Designing a minibinder for a Burkholderiaceae winged helix-turn-helix protein

The target is a winged helix-turn-helix domain-containing protein from Burkholderiaceae, possibly just one domain of it, and the binder is a 91-residue minibinder. Every verdict on binding here, like every structure, comes from computation rather than experiment.

Target: MTQTQVLLKHLRKAGSITQREALLDHGVQSLTRRITELRDAGFNIHSSMRAHPVTGQRYCRYILGTPEKL

Starting design: PPSMSFAEYKRAASQIMRDFRAGRISYRMLRRRIRRLNRRFGPGEHAEEAREIALDIIANADQQRPAPEQEAALEAADEEEERRERRAQNQ

In silico complex, binder last:
């Protein structure tokens, strides 16, 4: 199973993912590349910018949406 | 009126992968063509199957990318082709 297929499985179960989760849970170093591949394949993935509650570091949470009109 | 059947979709997707494996298009162009194909196919029956086919093609093509020098040459050729097509459409 490729890294992108692993991430799709995660998104279908959890609904969202961050770079830290992708790295820690799946060993995936480049989440943005995988998300681009998923978007190119037609999956509807939204970006939600957030800030870490302790450090204030900004990060993106990617959220799997329902298929929308094309 | 239907624009594309699922059988036509599968044939077009397979051709994109064959073009890539033959070295005729870059990985970037493969992803662009798959994206265009899926937009043309649209929602409805088999749309989820089409997305899974597209992902399989993209993921497998990523594992089969050519050497960096060959890939850069293909990307340059693909960009030149796209520029010519845009100019022709705008005239």
């Amino acid at each position: 199973m490729t890294q992108t297929q692993v991430l799709l499985k995660h998104l279908r179960k959890a609904g969202s993912i961050t770079q830290r989760e992708a790295l820690l849970d799946h060993g995936v170093q480049s989440l943005t590349r995988r998300i681009t591949e998923l978007r190119d394949a037609g999956f509807n993935i939204h970006s939600s910018m957030r800030a870490h509650p302790v450090t204030g570091q900004r990060y993106c949470r990617y959220i799997l949406g329902t298929p929308e009109k094309l | 009126p239907p624009s594309m059947s699922f059988a036509e979709y599968k044939r077009a997707a397979s051709q994109i992968m064959r073009d890539f494996r033959a070295g005729r298009i870059s990985y970037r162009m493969l992803r662009r063509r798959i994206r265009r194909l899926n937009r043309r196919f649209g929602p409805g029956e088999h749309a989820e199957e089409a997305r899974e086919i597209a992902l399989d093609i993209i993921a497998n093509a990523d594992q089969q990318r050519p050497a960096p020098e060959q890939e850069a040459a293909l990307e340059a050729a693909d960009e030149e082709e796209e520029r010519r097509e845009r100019r022709a459409q705008n005239q």

The starting design rests its second and third helices against the target. From helix 2, Y27 hydrogen-bonds to target E37, R31 and R35 form salt bridges with target D40, and N38 hydrogen-bonds to the backbone of target A41. From helix 3, A54, L55 and I58 cover a patch around target A41, while E48 and E52 pair with target R12, and D62 with target R33 and R34.

Each step makes replacements in the binder and is compared with the parent, the best design so far.

Step 1. Should D56P with A59Q and R65K be considered a gain-of-binding variant? Prediction: No, it loses binding. In helix 3, D56 hydrogen-bonds to target Q5 and A59 rests against target T2, while loop residue R65 lies near the like-charged target R33. The variant has no reliable placement on the target. Proline could disrupt the helix, but the three effects cannot be separated.

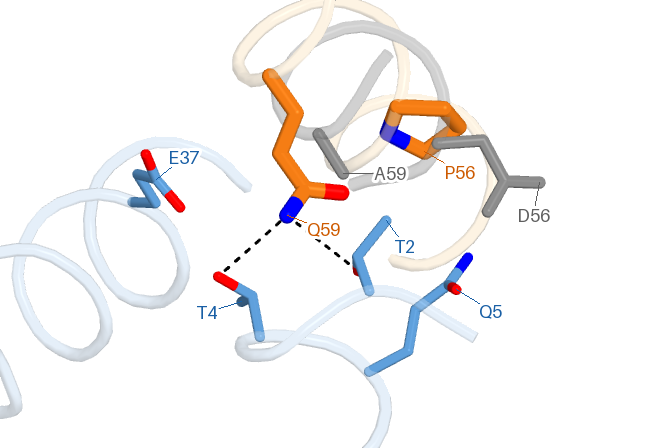
A59Q and D56P near target T2, T4, Q5 and E37, with old side chains gray, new ones orange and target residues blue. These views use one predicted model apiece and draw its polar contacts as dashes; only those that persist from model to model count as bonds in the text.

Step 2. Would R35I, E52R and R65E together make the binder better? Prediction: Probably not; it looks worse. R35 and E52 make salt bridges with target D40 and R12, respectively. Isoleucine cannot pair with a charge, and R52 would face another arginine. E65 might suit target R33, but no dependable bound model emerges to show it.

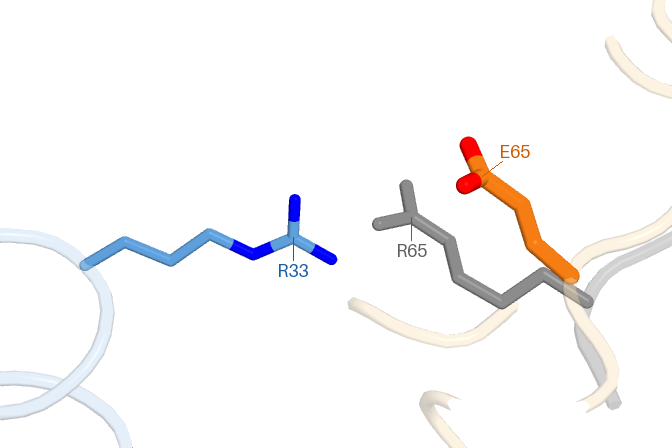
R65E near target R33, with the variant laid onto the parent's pose.

Step 3. Might the Y27W, R31E, R65K variant be expected to bind the target more poorly? Prediction: Yes, poorer binding is expected. Its position on the target is uncertain. W27 lacks the hydroxyl that Y27 offers target E37, and E31 would put a negative charge beside target D40, where R31 makes a salt bridge. Either could contribute, while K65 keeps the original charge.

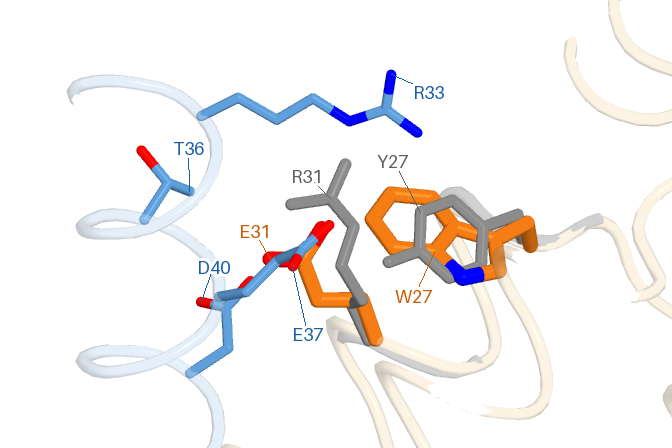
R31E and Y27W near target R33, T36, E37 and D40, laid onto the parent's pose.

Step 4. Does Y27N leave the binder binding better or worse than the parent? Prediction: Worse. This replacement alone leaves no trustworthy bound arrangement. Asparagine can form hydrogen bonds, but it is much shorter than tyrosine and probably cannot reach target E37 from helix 2.

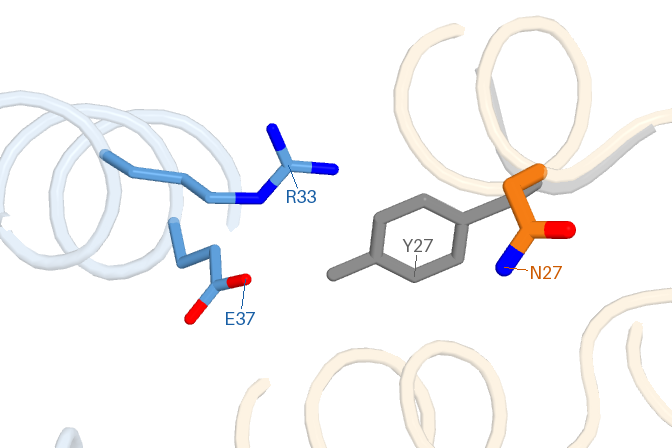
Y27N near target R33 and E37.

Step 5. Should Y27R with R51I and A59T count as a gain-of-binding variant? Prediction: No, it loses binding. The parent's Y27 bonds to target E37, A59 touches target T2, and R51 stretches from helix 3 across target G42, F43 and P67. The variant cannot be placed with confidence. The shorter, branched I51 may cover that loop surface poorly, though any of the three could be responsible.

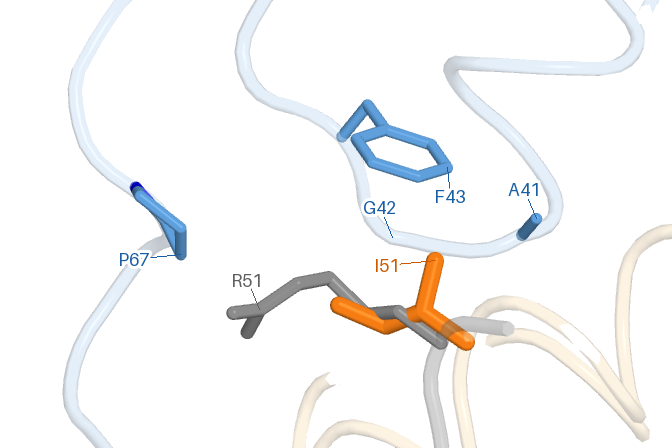
R51I near target A41, G42, F43 and P67.

Step 6. Would P43G, E52M and D62V together improve the binder? Prediction: Probably, yes, and by a large margin. In helix 3, M52 trades the salt bridge with target R12 for packing against target L8. V62 gives up salt bridges with target R33 and R34, but packs against target E37, whose charge D62 shares. Loop position 43 only grazes target L70 before and after, yet binder N38 and R51 now pack against that leucine. Added nonpolar contact and relief of repulsion may both help, though no replacement is tested alone. This variant becomes the parent.

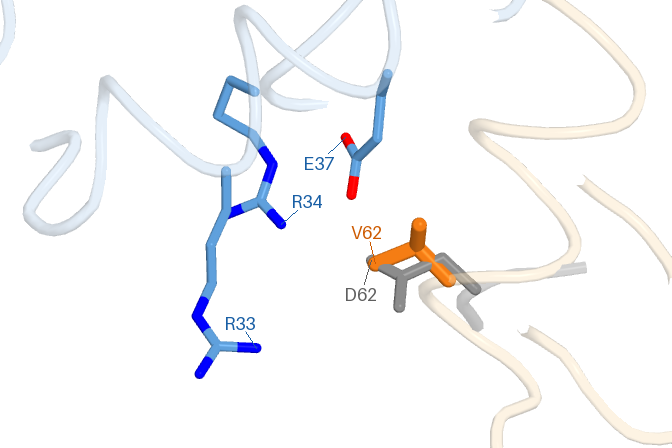
D62V near target R33, R34 and E37.

Step 7. Might the R35H variant be expected to bind more poorly? Prediction: Yes, much poorer binding is expected. R35 in helix 2 lies against target D40 and forms a salt bridge with it, whereas H35 scarcely reaches it. Histidine is shorter and mostly uncharged at neutral pH, which suggests this site needs reach and positive charge.

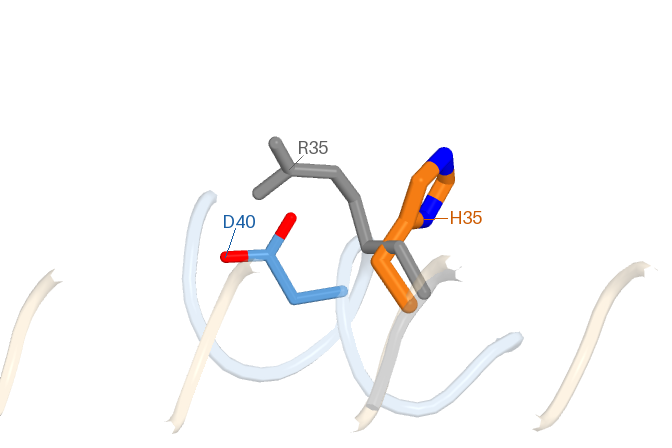
R35H near target D40.

Step 8. Is Q15R with R51A better or worse for binding than the parent? Prediction: Far worse. Q15 in helix 1 has no lasting target contact, but R51 now packs against target G42, F43 and L70 and hydrogen-bonds to the backbone of target E68. Alanine offers neither that reach nor a side-chain donor, making it the likelier reason that no convincing complex forms.

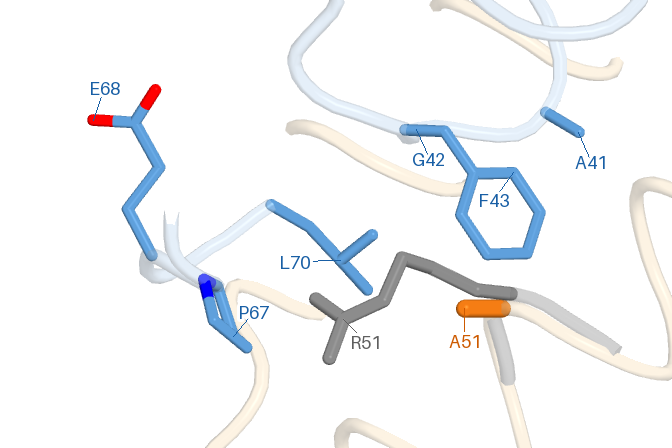
R51A near target G42, F43, E68 and L70, laid onto the parent's pose.

Step 9. Should R31K with M52R be considered a gain-of-binding variant? Prediction: No, it loses binding heavily. No reliable pose remains. K31 keeps a positive charge for target D40 but lacks arginine's broad, flat tip. R52 swaps the methionine lying against target L8 for a positive charge near target R12. Both changes could cost something.

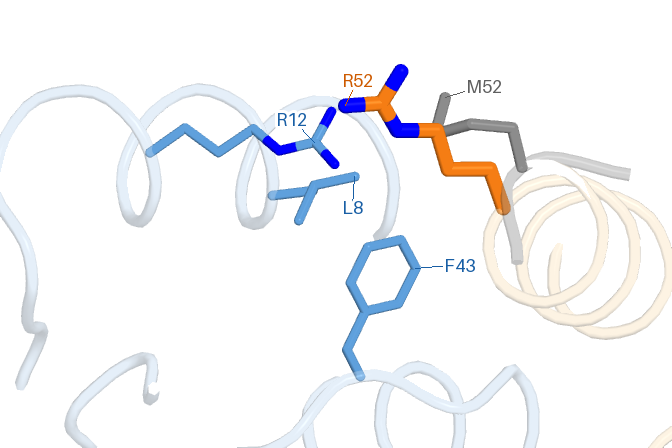
M52R near target L8, R12 and F43, laid onto the parent's pose.

Step 10. Would G42N and D56N make the binder better? Prediction: Probably not; it looks much worse. In helix 3, N56 hydrogen-bonds to target Q5, which the parent's D56 only brushes. However, binder loop residue G42 makes a backbone-to-backbone hydrogen bond with target L70, and N42 hardly meets that residue. M52 also leaves target L8, and R65 moves away from target R33. The loop may need glycine's backbone freedom, although the pair is not separated.

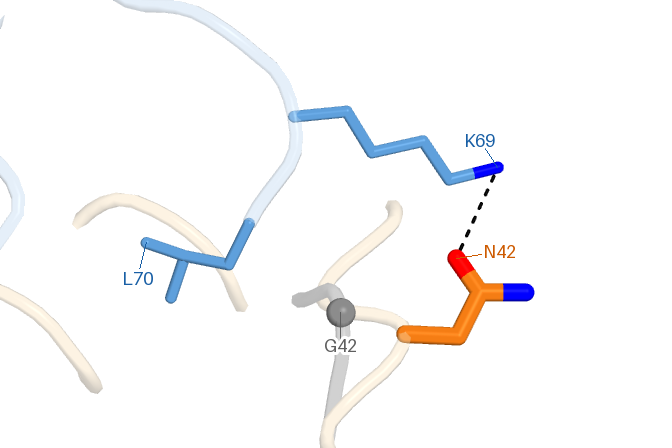
G42N near target K69 and L70.

Step 11. Might the R51T, L55A variant be expected to bind more poorly? Prediction: Yes, far poorer binding is expected. L55 sits mid-helix 3 among target T4, L8, L38, A41 and F43, and R51 reaches toward target E68 and L70. Shrinking both probably leaves this largely nonpolar surface uncovered, and the variant has no well-defined position.

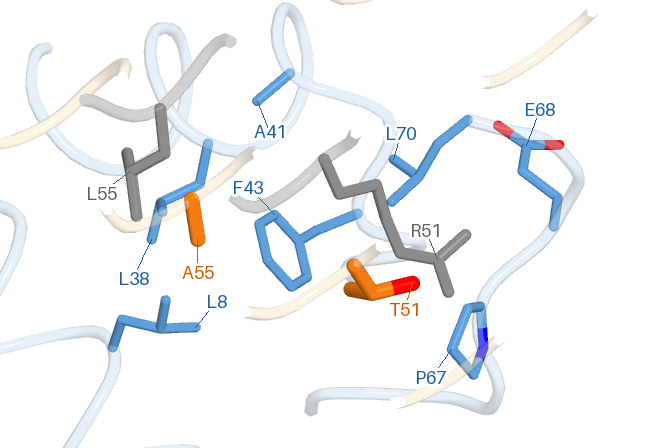
L55A and R51T near target L8, L38, A41, F43, E68 and L70.

Step 12. Does A47P with I58L leave binding better or worse than the parent's? Prediction: Much worse. A47 just brushes target L70, while I58 fits against target E37, D40 and A41. Proline may distort helix 3, or leucine's different branching may spoil the fit. Without a dependable bound model, the cause stays open.

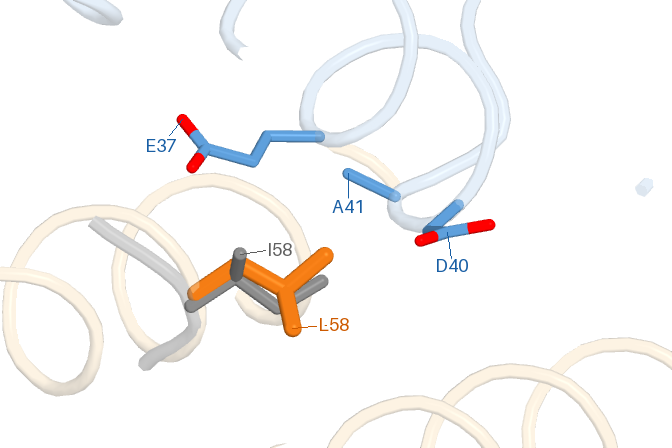
I58L near target E37, D40 and A41, laid onto the parent's pose.

Step 13. Should M52F be considered a gain-of-binding variant? Prediction: No, it suffers a large loss. M52 packs against target L8, and with F52 the binder cannot be placed reliably. Both side chains are nonpolar, so shape probably matters: flexible methionine may fit where a rigid ring cannot.

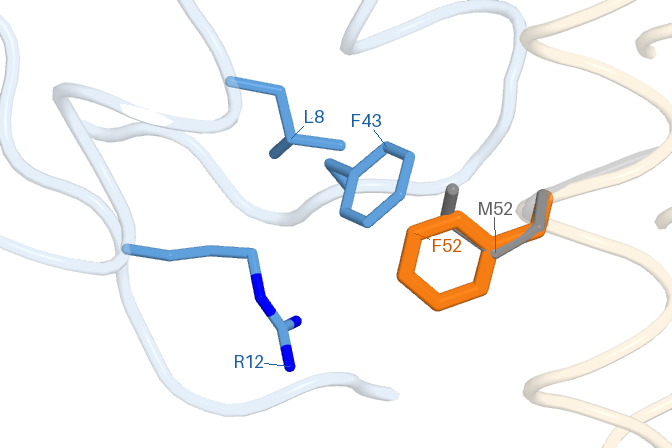
M52F near target L8, R12 and F43.

Step 14. Would G43W and I58H make the binder better? Prediction: Probably not; it looks far worse. W43 adds bulk to a binder loop that skims target L70, and H58 puts a polar ring where isoleucine packs against target E37, D40 and A41. Either might explain the lack of a credible pose.

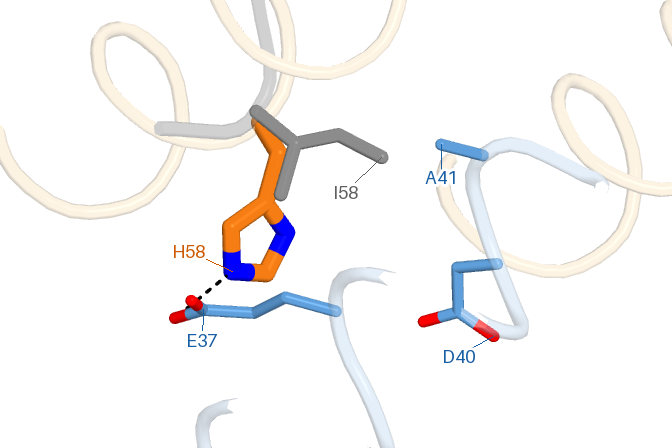
I58H near target E37, D40 and A41.

Step 15. Might the F41R, E48Q, A54V variant be expected to bind more poorly? Prediction: Yes, much poorer binding is expected. Binder F41 in helix 2 lightly touches target L70, E48 pairs with target R12, and A54 sits against target A41. The replacements add charge beside a leucine, neutralize a salt-bridge partner and enlarge a small contact residue. The resulting placement is too uncertain to single one out.

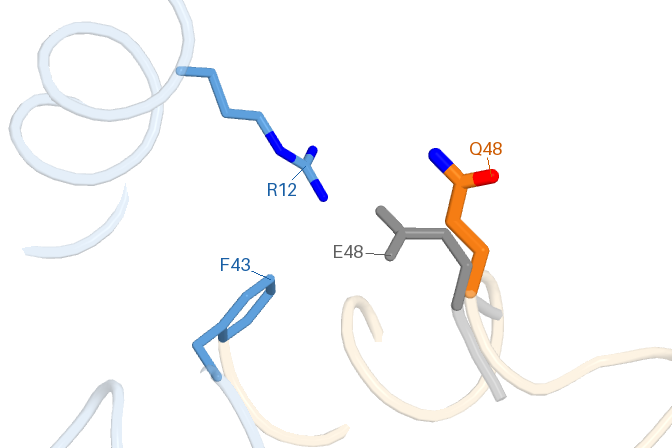
E48Q near target R12 and F43, laid onto the parent's pose.

Step 16. Is A7E with A61G better or worse for binding than the parent? Prediction: Better. Neither position 7 in helix 1 nor position 61 in helix 3 has a steady target contact, before or after. The binder shifts on the target, and V62 stops packing against target E37. The contacts do not explain the gain, which may be indirect. Both replacements are carried forward.

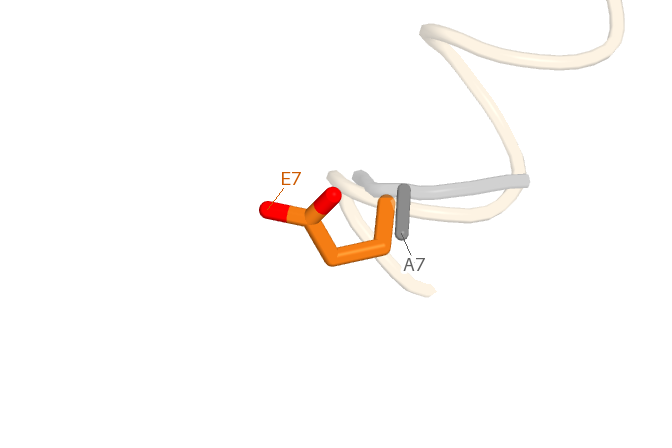
A7E, with no target residue close enough to be drawn.

Step 17. Should L30M be considered a gain-of-binding variant? Prediction: Yes, it gains binding. Neither leucine nor methionine at this helix 2 position keeps contact with the target, so contacts offer no explanation. A change in the binder's own packing is one possibility. The variant becomes the parent.

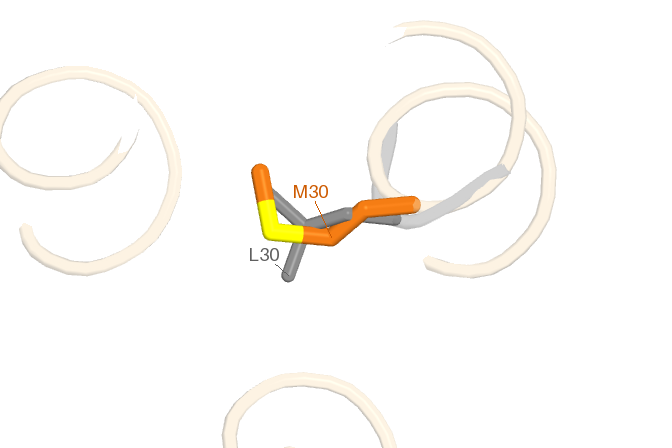
L30M, with no target residue close enough to be drawn.

Step 18. Would I58H alone make the binder better? Prediction: Probably not; it looks far worse. Isoleucine's packing against target E37, D40 and A41 gives way to an unreliable placement. Histidine therefore suffices for a large predicted loss without the G43W of step 14, probably because a flat, polar ring fits this spot poorly.

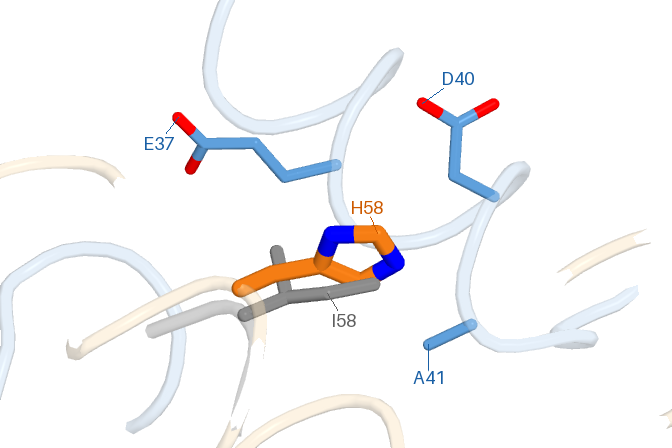
I58H near target E37, D40 and A41.

The best design overall comes from step 17 and carries A7E, L30M, P43G, E52M, A61G and D62V. It is predicted to bind far better than the starting design, and its interface is modelled with confidence.

Final design: PPSMSFEEYKRAASQIMRDFRAGRISYRMMRRRIRRLNRRFGGGEHAEEARMIALDIIANGVQQRPAPEQEAALEAADEEEERRERRAQNQ

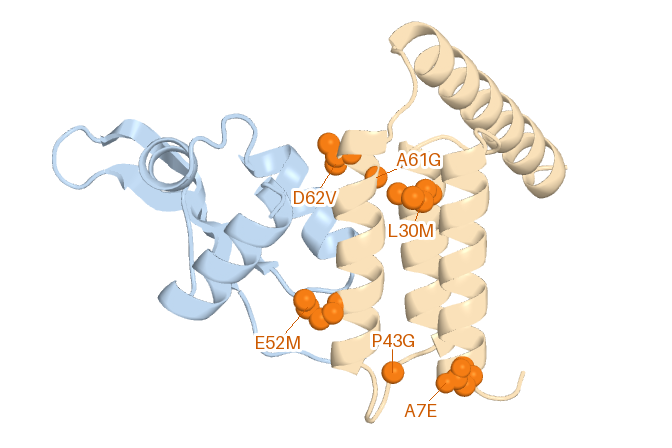
The final complex, with the target pale blue, the binder pale orange and side chains that differ from the start as orange spheres.

The predictions favor a nonpolar center on helix 3: L55 against target L8, L38 and F43, small A54 against target A41, and I58 beside target E37, D40 and A41. Around it, they favor long polar side chains: Y27 for target E37, R31 and R35 for target D40, and E48 for target R12. R51 reaches the backbone of target E68 and joins binder N38, F41 and G42 around target L70. The evidence is most direct for positions 27, 35, 52 and 58, each changed alone. Methionine at 52 and valine at 62 arrive with the large predicted gain, though neither keeps a steady target contact in the final model.

The predictions argue against shortening Y27 or R35, and against rings at 52 or 58. Less directly, they disfavor shrinking R51 or L55, replacing binder G42, putting proline in helix 3, and setting like charges opposite target D40 or R12.